Target, the DUF3304 domain-containing protein from Nissabacter sp. SGAir0207: MSGIAVTTGLCLMACTLVQRAAALAGYAAVIRGGDGLEDGGLFLPHGRYGHYWCEVSSGGEHYVVDITADQFGCAPVIVRPAYAPDWPRYVPGDQVLVDSHVAELLEDYAKSAAQ

Starting binder, a three-helix miniprotein: NENKRILMKIIHIFRNLMFGGDDDVDEEELEDIREKIFELMFKAYILNSELVNGDDDDDDDEEEEILDKIADEVDVMLDLFLFVKRRRRRRRRR

Computed backbone of the complex, before any changes:
């Protein structure tokens, strides 16, 4: 049983919270992600992992915001320029897939709230 | 700038909420968190409004609508957090 399965809902939910807060603060925010295989992910010197993060934009600058990467041994709160060459590397995967996973989480939430 | 600092404070609150304590957050703690997030988001919204529109004295109806909008957004954030947390708890209780 991989630890990735236990935390998948948490990192995506965390991204949704960050995105909503950033939007109210006047920033554009996009949830990114990848599978850690051939479709993006979080890359470290000795491993590649499926993960989600937020890309927050202001004035043409893009930043990664990630509060769940400590599961991979990183800092508990990461805010850094997007696409920086330093580790950890955040490599965006297929955005259509990421958006569909976000929609699924929100749909599950809405269905639960209606009951 | 100041909105960036406010966003960072909110991000740390979310981090602490998700990982900083027991599985059960009591009602009083949750209400304190809600009020703090609301205050920070309202401040960020007002500062962003001043940058775009300037600080002119519009009417009280517009302010009340903004407050309601921010309160609703904070409620959605906390509801989503609780939904995910309850879903994880149900899987554990088998």
């Amino acid at each position: 049983m991989s630890g990735i399965a236990v935390t998948t809902g948490l990192c995506l939910m965390a991204c949704t919270l960050v995105q909503r807060a950033a939007a109210l603060a006047g920033y554009a925010a996009v949830i990114r992600g990848g599978d850690g295989l051939e479709d993006g992910g979080l890359f470290l010197p000795h491993g590649r992992y499926g993960h989600y993060w937020c890309e927050v934009s202001s004035g043409g600058e893009h930043y990664v915001v990630d509060i769940t990467a400590d599961q991979f041994g990183c800092a508990p709160v990461i805010v850094r320029p997007a696409y920086a060459p330093d580790w950890p590397r955040y490599v965006p995967g297929d955005q259509v897939l990421v958006d569909s996973h976000v929609a699924e989480l929100l749909e599950d939430y809405a269905k639960s709230a209606a009951q | 700038n100041e909105n960036k600092r406010i966003l960072m404070k909110i991000i740390h609150i979310f981090r602490n909420l998700m990982f900083g304590g027991d599985d059960d957050v009591d009602e009083e703690e949750l209400e304190d968190i809600r009020e703090k997030i609301f205050e920070l988001m309202f401040k960020a919204y007002i500062l962003n409004s001043e940058l775009v529109n300037g600080d002119d004295d519009d009417d009280d109806d517009e302010e009340e609508e903004i407050l309601d909008k921010i309160a609703d957004e904070v409620d959605v954030m906390l509801d989503l957090f609780l939904f995910v947390k309850r879903r994880r708890r149900r899987r554990r209780r088998r």

The target's site is built around its long helix, from Leu10 to Ala25, which runs into a loop at Gly26 and Tyr27. Beside it lie strand residues such as Ser58, Glu61, Val65 and Val79, loop residues Ile67, Pro76 and Val77, and a later helix carrying Leu105, Asp108, Tyr109 and Ser112. Much of this surface is greasy, with charges at Arg20, Glu61, Asp70 and Asp108.

The binder's first helix covers the loops, the strands and part of the long helix. Its second helix meets the target near Leu24 and Ala25, and its third lies along the long and later helices.

Every interface here is generated by a model, and every binding effect is predicted by scoring that interface; none is measured. Whether any of these designs really binds is unknown. The starting binder is the first current lead, and each step is judged against the lead of that moment.

## Step 1: Leu7, Ile11, Glu73 and Phe81

The sequence containing p.Leu7Ala, p.Ile11Pro, p.Glu73Gln and p.Phe81Glu is predicted to bind the target far more loosely than the current lead, which stays in place. In the lead, the binder's Leu7 lies against target Ala21, Ala22 and Tyr27, and Ile11 against Val65. Glu73 forms a salt bridge with Arg20, and Phe81 covers Met13. The model finds no reliable placement for any of the replacements. One likely contributor is proline, which fits poorly inside a helix, but the substitutions are not separated.

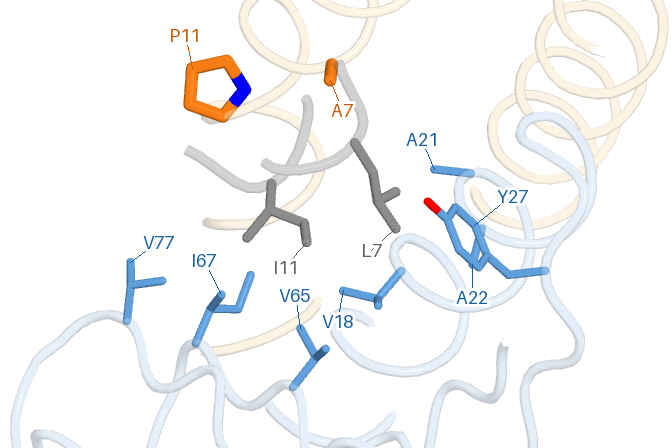
Close-up of p.Leu7Ala and p.Ile11Pro, laid onto the earlier design's pose, with the old side chains gray, the new ones orange, and target residues including Ala21, Ala22, Tyr27 and Val65 blue. Throughout, dashed lines are the polar contacts of just the one model drawn; some don't hold up in repeat predictions, and the text doesn't count them.

## Step 2: Leu7, Met18, Leu80 and Phe81

In comparison to the current lead, the binder carrying p.Leu7Phe, p.Met18Phe, p.Leu80Lys and p.Phe81Met shows a large predicted loss of affinity for the target. The lead is unchanged. Its Met18, on helix 1, touches target Met13 and Ala14, while Leu80, on helix 3, sits among Met13, Thr16 and Tyr109. The variant's new side chains have no dependable position. Lysine at 80 would bring a charge into a largely greasy patch, which may be part of the problem, though no single substitution can be blamed.

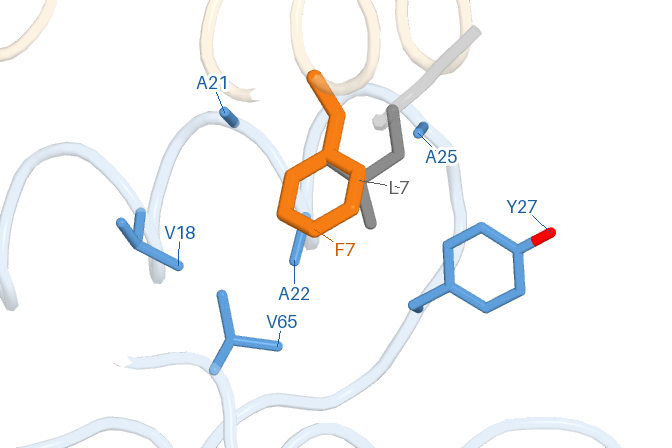
Close-up of p.Leu7Phe with target residues including Ala21, Ala22, Tyr27 and Val65.

## Step 3: Asn48 and Glu73

The p.Asn48Asp, p.Glu73Asn variant's predicted binding to the target underperforms the current lead by a wide margin, so the lead stands. Residue 48, on helix 2, makes only marginal contact with target Ala25 and Gly26, before and after. At 73, on helix 3, glutamate's salt bridge with Arg20 gives way to a hydrogen bond from asparagine, and contact with Leu24 remains. Asparagine is neutral, so losing the charge pairing may explain part of the drop. Gains nearby, including a hydrogen bond from Asp79 to Tyr109, do not rescue the prediction.

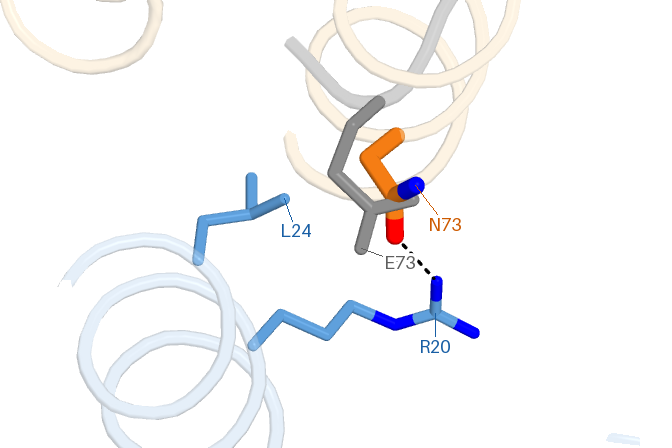
Close-up of p.Glu73Asn with target residues Arg20 and Leu24.

## Step 4: Arg15

Quick pass on p.Arg15Asn: it is predicted to hurt binding badly, and the lead is kept. In the middle of helix 1, the binder's Arg15 pairs its charge with target Asp70, hydrogen-bonds to the backbone of Ile67, and lies along Ile67, Pro76 and Val77. Asparagine has no reliably modelled position here. It is shorter and uncharged, so it probably cannot replace either the reach or the charge of arginine. This substitution is made alone, so the predicted loss belongs to it.

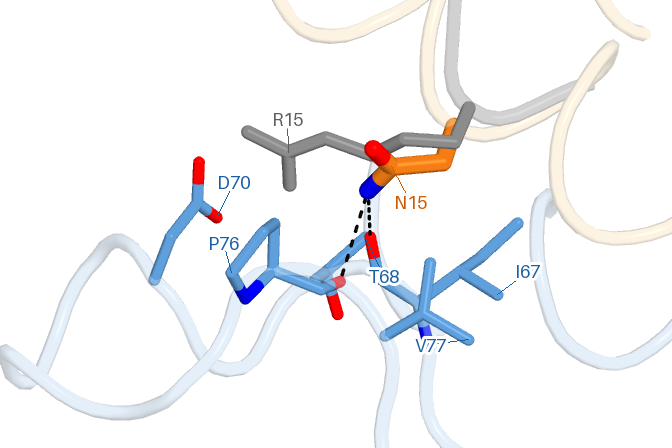
Close-up of p.Arg15Asn with target residues Ile67, Thr68, Asp70, Pro76 and Val77.

## Step 5: Tyr45, Asn48, Glu73 and Arg88

The sequence containing p.Tyr45Trp, p.Asn48Ile, p.Glu73Asp and p.Arg88Lys is predicted to bind the target far more loosely than the current lead, which carries on. Tyr45 and Asn48 sit at the edge of the interface on helix 2 and do little there. On helix 3, Glu73 pairs with target Arg20, and Arg88 hydrogen-bonds to the backbone of Val6 while touching Leu10. None of the new side chains is placed with confidence. Aspartate keeps the negative charge but is shorter, so it may reach Arg20 less well; the other substitutions could matter too.

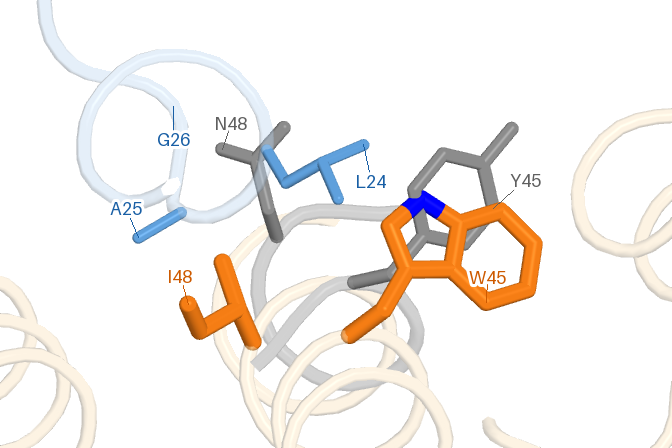
Close-up of p.Tyr45Trp and p.Asn48Ile, laid onto the earlier design's pose, with target residues Leu24, Ala25 and Gly26.

## Step 6: Leu7 and Arg15

In comparison to the current lead, the binder carrying p.Leu7Met and p.Arg15Glu shows a large predicted loss of affinity for the target. The lead does not change. Leu7 fills a greasy spot by target Ala21, Ala22 and Tyr27, and Arg15 holds its salt bridge with Asp70. Neither replacement settles into a trustworthy position. Glutamate would set a negative charge near the negative Asp70, a plausible source of repulsion, but the methionine's share is unknown.

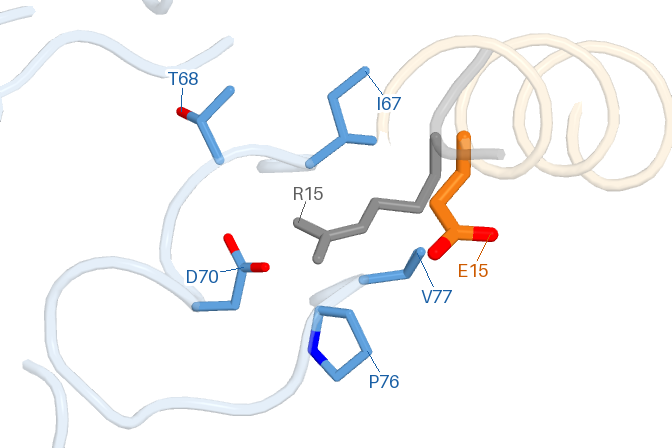
Close-up of p.Arg15Glu with target residues Ile67, Thr68, Asp70, Pro76 and Val77.

## Step 7: Lys4 and Asp79

The p.Lys4Leu, p.Asp79Tyr variant's predicted binding to the target underperforms the current lead, which is retained. Residue 4 hydrogen-bonds to target Tyr27 through its own backbone, so the bond survives the change to leucine. On helix 3, the new Tyr79 still meets Tyr109 and adds Ala113. Elsewhere, Val76 gains contact with Arg20 while Arg88 loses Val6. These mostly favorable changes do not explain the predicted loss.

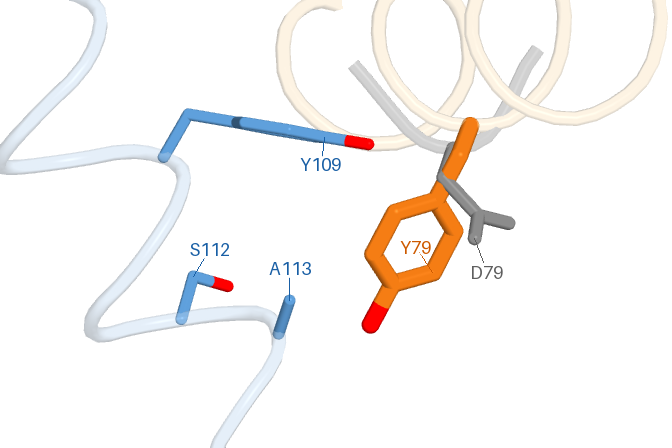
Close-up of p.Asp79Tyr with target residues Tyr109, Ser112 and Ala113.

## Step 8: Arg91

Quick pass on p.Arg91Met: it is predicted to hurt binding, and the lead stays. Position 91 lies near the end of helix 3 and has no steady contact with the target, as either arginine or methionine. The only recorded change is that the binder's Arg88 no longer rests against target Val6. That is thin evidence, and the contacts leave the result largely unexplained.

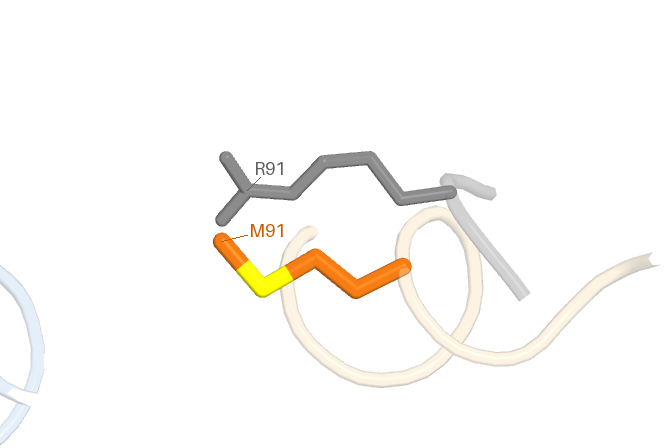
Close-up of p.Arg91Met, with no target residue close enough to be drawn.

## Step 9: Asn3, Met8, Met41 and Asn48

The sequence containing p.Asn3Lys, p.Met8Glu, p.Met41Ser and p.Asn48Asp is predicted to bind the target more tightly than the current lead, and it becomes the new lead. At the start of helix 1, Asn3 hydrogen-bonds to the backbone of target Ala25. Lys3 bonds instead to the backbone of Gly26 and also to Ser58; its longer side chain may make that reach possible.

Glu8 stays against Val79, as Met8 did. On helix 2, Ser41 gives up Met41's contact with Ala21 but hydrogen-bonds to the backbone of Leu24. Asp48 remains peripheral. Some contacts with Leu17 disappear, so the gain is not uniform, and its source among the substitutions is not isolated.

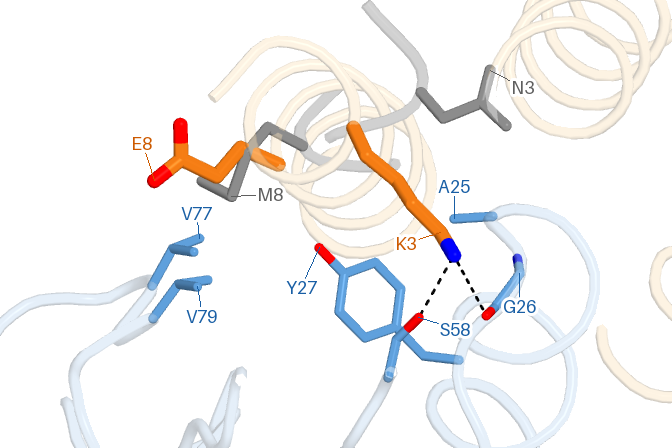
Close-up of p.Asn3Lys and p.Met8Glu with target residues Ala25, Gly26, Tyr27, Ser58, Val77 and Val79.

## Step 10: Arg15 and Met18

In comparison to the current lead, the binder carrying p.Arg15Tyr and p.Met18Leu shows essentially no predicted change in affinity for the target. It is not carried forward. Tyr15 loses arginine's salt bridge with target Asp70 and its hydrogen bond to Ile67, yet still covers Ile67, Pro76 and Val77. Leu18 largely gives up Met18's contacts with Ala14 and Leu17. Tyrosine's large aromatic ring may make up for the missing charge by keeping the greasy contact, though the pair is tested together.

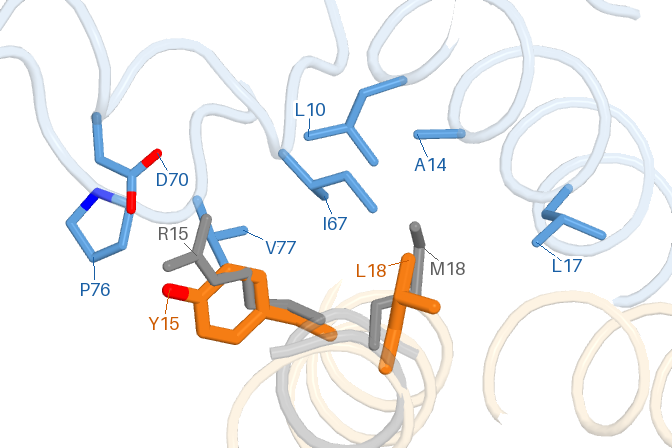
Close-up of p.Arg15Tyr and p.Met18Leu with target residues including Leu17, Ile67, Asp70, Pro76 and Val77.

## Step 11: Asn1 and Ser41

The p.Asn1Tyr, p.Ser41Met variant's predicted binding to the target underperforms the current lead by a wide margin, and the lead holds. Asn1, in the loop before helix 1, hydrogen-bonds to target Glu61, and Ser41 bonds to the backbone of Leu24. Neither new side chain is placed reliably. Methionine cannot replace serine's hydrogen bond through its side chain, which may contribute. It cannot be the whole story, because the starting binder already has methionine at 41.

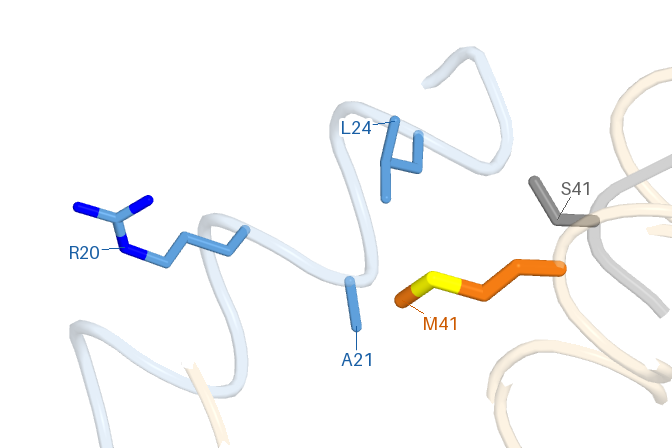
Close-up of p.Ser41Met with target residues Arg20, Ala21 and Leu24.

## Step 12: Lys4

Quick pass on p.Lys4Leu: it seems binding-neutral by prediction, and the lead keeps its lysine. Both residues rest against target Tyr63, and both hydrogen-bond to Tyr27 through the binder's backbone. Since that bond does not depend on the side chain, it is reasonable that the swap costs little. Here the substitution stands alone, so the near-neutral result applies to it directly, at least in this lead.

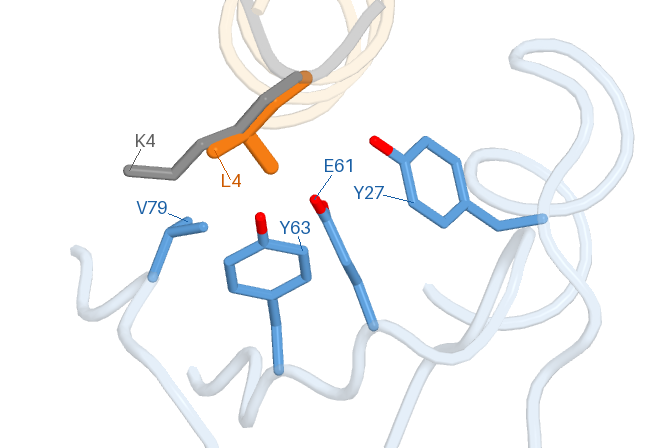
Close-up of p.Lys4Leu with target residues Tyr27, Glu61, Tyr63 and Val79.

## Step 13: Lys3 and Asp48

The sequence containing p.Lys3Glu and p.Asp48Ser is predicted to bind the target far more loosely than the current lead, which remains. Glu3 still touches target Tyr27 but loses lysine's hydrogen bonds to Ser58 and the backbone of Gly26. Residue 48 stays marginal, shifting from Gly26 to Ala25. Ser41 also loses its bond to the backbone of Leu24. The missing polar contacts offer a plausible reason for the drop, without dividing it between the substitutions.

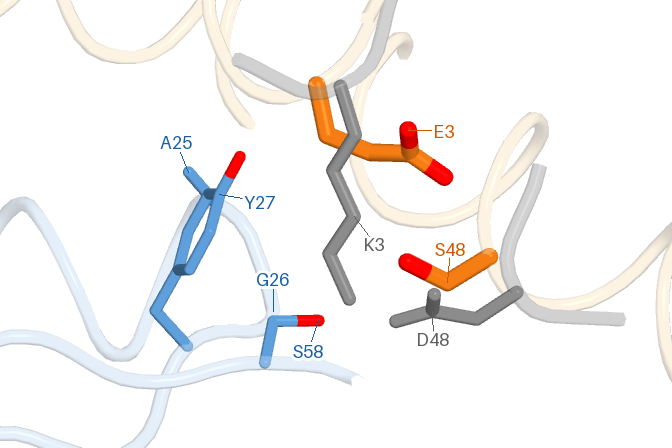
Close-up of p.Lys3Glu and p.Asp48Ser with target residues Ala25, Gly26, Tyr27 and Ser58.

## Step 14: Asn1 and Glu73

In comparison to the current lead, the binder carrying p.Asn1Ile and p.Glu73Tyr shows a large predicted loss of affinity for the target. The lead is kept. Ile1 drops the hydrogen bond to target Glu61, and Tyr73 keeps contact with Leu24 but loses the salt bridge with Arg20. Hydrogen bonds made by Lys3 and Ser41 vanish as well. New contacts along helix 3 do not compensate. Losing polar and charged partners probably matters, but the two positions change together.

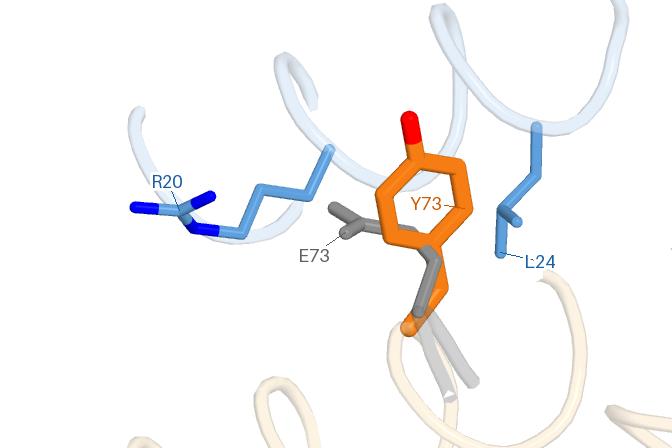
Close-up of p.Glu73Tyr with target residues Arg20 and Leu24.

## Step 15: Phe83

The p.Phe83Trp variant's predicted binding to the target outperforms the current lead, and tryptophan is carried forward. On helix 3, Phe83 lies against target Tyr109 and Ser112. Trp83 keeps both, extends to Leu105 and Asp108, and hydrogen-bonds to Ser112. Tryptophan is larger than phenylalanine and, unlike it, can form a side-chain hydrogen bond, which fits the predicted gain. No other substitution shares the credit.

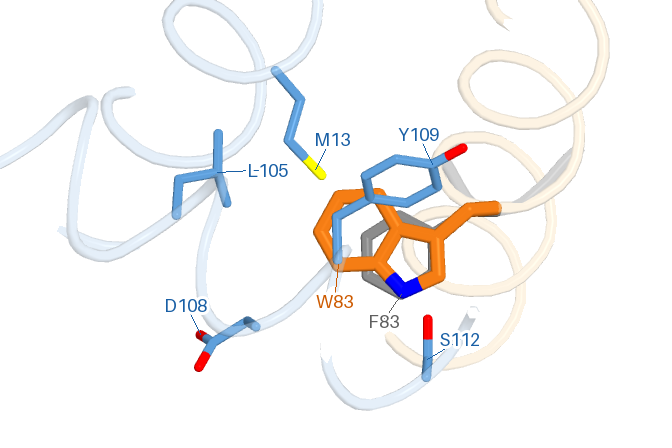
Close-up of p.Phe83Trp with target residues Met13, Leu105, Asp108, Tyr109 and Ser112.

## Step 16: Ile11

Quick pass on p.Ile11Phe: it is predicted to hurt binding badly, and isoleucine stays in the lead. On helix 1, Ile11 sits against target Val18 and Val65. Phe11 touches both and adds Val79, so its own contacts look richer. Around it, however, Lys3 loses its hydrogen bonds to Ser58 and the backbone of Gly26, gaining one to the backbone of Ala25. The bulkier ring may disturb the surrounding fit, a cost that its added contact does not repay.

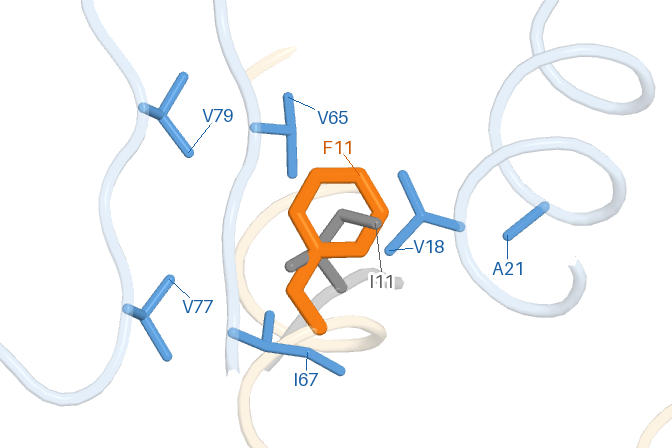
Close-up of p.Ile11Phe with target residues Val18, Ala21, Val65, Ile67, Val77 and Val79.

## Step 17: Asn1 and Arg15

The sequence containing p.Asn1Ser and p.Arg15Tyr is predicted to bind the target about as tightly as the current lead, and is not carried forward. Ser1 hydrogen-bonds to target Glu61, where Asn1 now makes only slight contact. Tyr15 again covers Ile67, Pro76 and Val77, and this time hydrogen-bonds to Asp70 in place of arginine's salt bridge. That retained contact may explain why the exchange costs little, although the serine is tested with it.

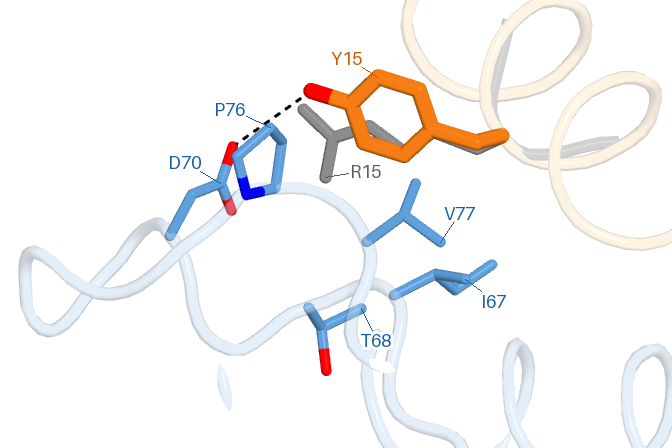
Close-up of p.Arg15Tyr with target residues Ile67, Thr68, Asp70, Pro76 and Val77.

## Step 18: Tyr45 and Met77

In comparison to the current lead, the binder carrying p.Tyr45Arg and p.Met77Leu shows a predicted gain in affinity for the target, and becomes the new lead. Position 45, on helix 2, has no steady target contact before or after. On helix 3, Leu77 keeps Met77's contacts with target Arg20, Ala21 and Leu24 and adds Leu17. This greasy side chain suits a largely greasy patch, but the arginine's contribution cannot be ruled out.

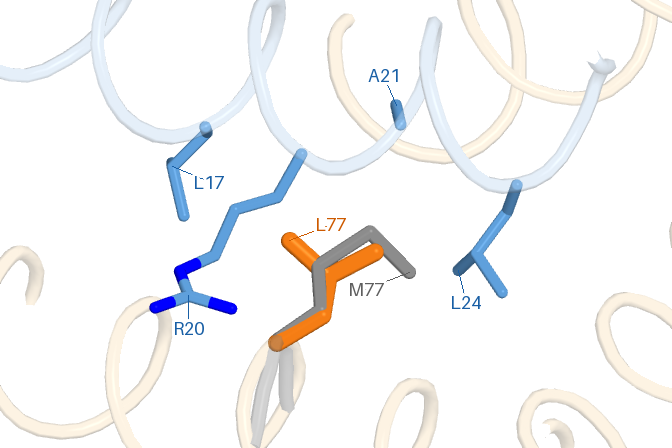
Close-up of p.Met77Leu with target residues Leu17, Arg20, Ala21 and Leu24.

## The overall best

The last lead is the overall best, and its predicted binding is far better than that of the starting binder. It combines p.Asn3Lys, p.Met8Glu, p.Met41Ser, p.Tyr45Arg, p.Asn48Asp, p.Met77Leu and p.Phe83Trp.

Final binder: NEKKRILEKIIHIFRNLMFGGDDDVDEEELEDIREKIFELSFKARILDSELVNGDDDDDDDEEEEILDKIADEVDVLLDLFLWVKRRRRRRRRR

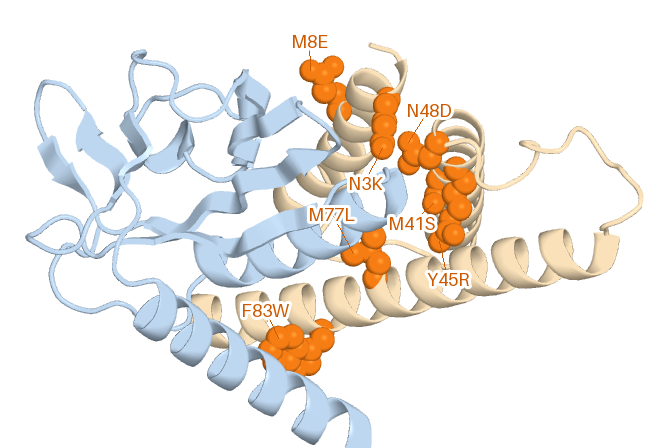
The whole final complex, with the target pale blue, the binder pale orange, and the side chains that differ from the start shown as orange spheres.

## What this target wants from a binder

On helix 1, the predictions favor a compact greasy face: leucine at 7 and isoleucine at 11. Phenylalanine at 11 is predicted to be costly on its own. Alanine, phenylalanine and methionine at 7 appear only in losing combinations, so their individual costs are unknown.

Position 15 needs a side chain that covers Ile67, Pro76 and Val77. Arginine also pairs with Asp70, and tyrosine appears to be a workable alternative. Asparagine is predicted to fail alone, and glutamate fails alongside another substitution.

Near Gly26 and Ser58, lysine at 3 offers useful hydrogen bonds, while glutamate there belongs to a losing pair. Position 4 is more forgiving, because its bond to Tyr27 comes from the backbone. Serine at 41 can bond to the backbone of Leu24, though its separate value is untested.

On helix 3, keep glutamate at 73 facing Arg20. Glutamine, asparagine, aspartate and tyrosine all accompany large predicted losses, but never alone. Leucine suits 77, and also 80, where lysine appears in a losing set. Tryptophan at 83 has the clearest support, from its contacts with the later helix; its hydrogen bond to Ser112 is absent from the final model, so the broad aromatic contact is the safer lesson.

Above all, the predictions favor matching greasy surface with well-fitted greasy side chains and keeping opposite charges paired. Avoid assuming that more contact means better binding, or that a residue without contacts is free to change: Phe11 and Met91 are warnings against each.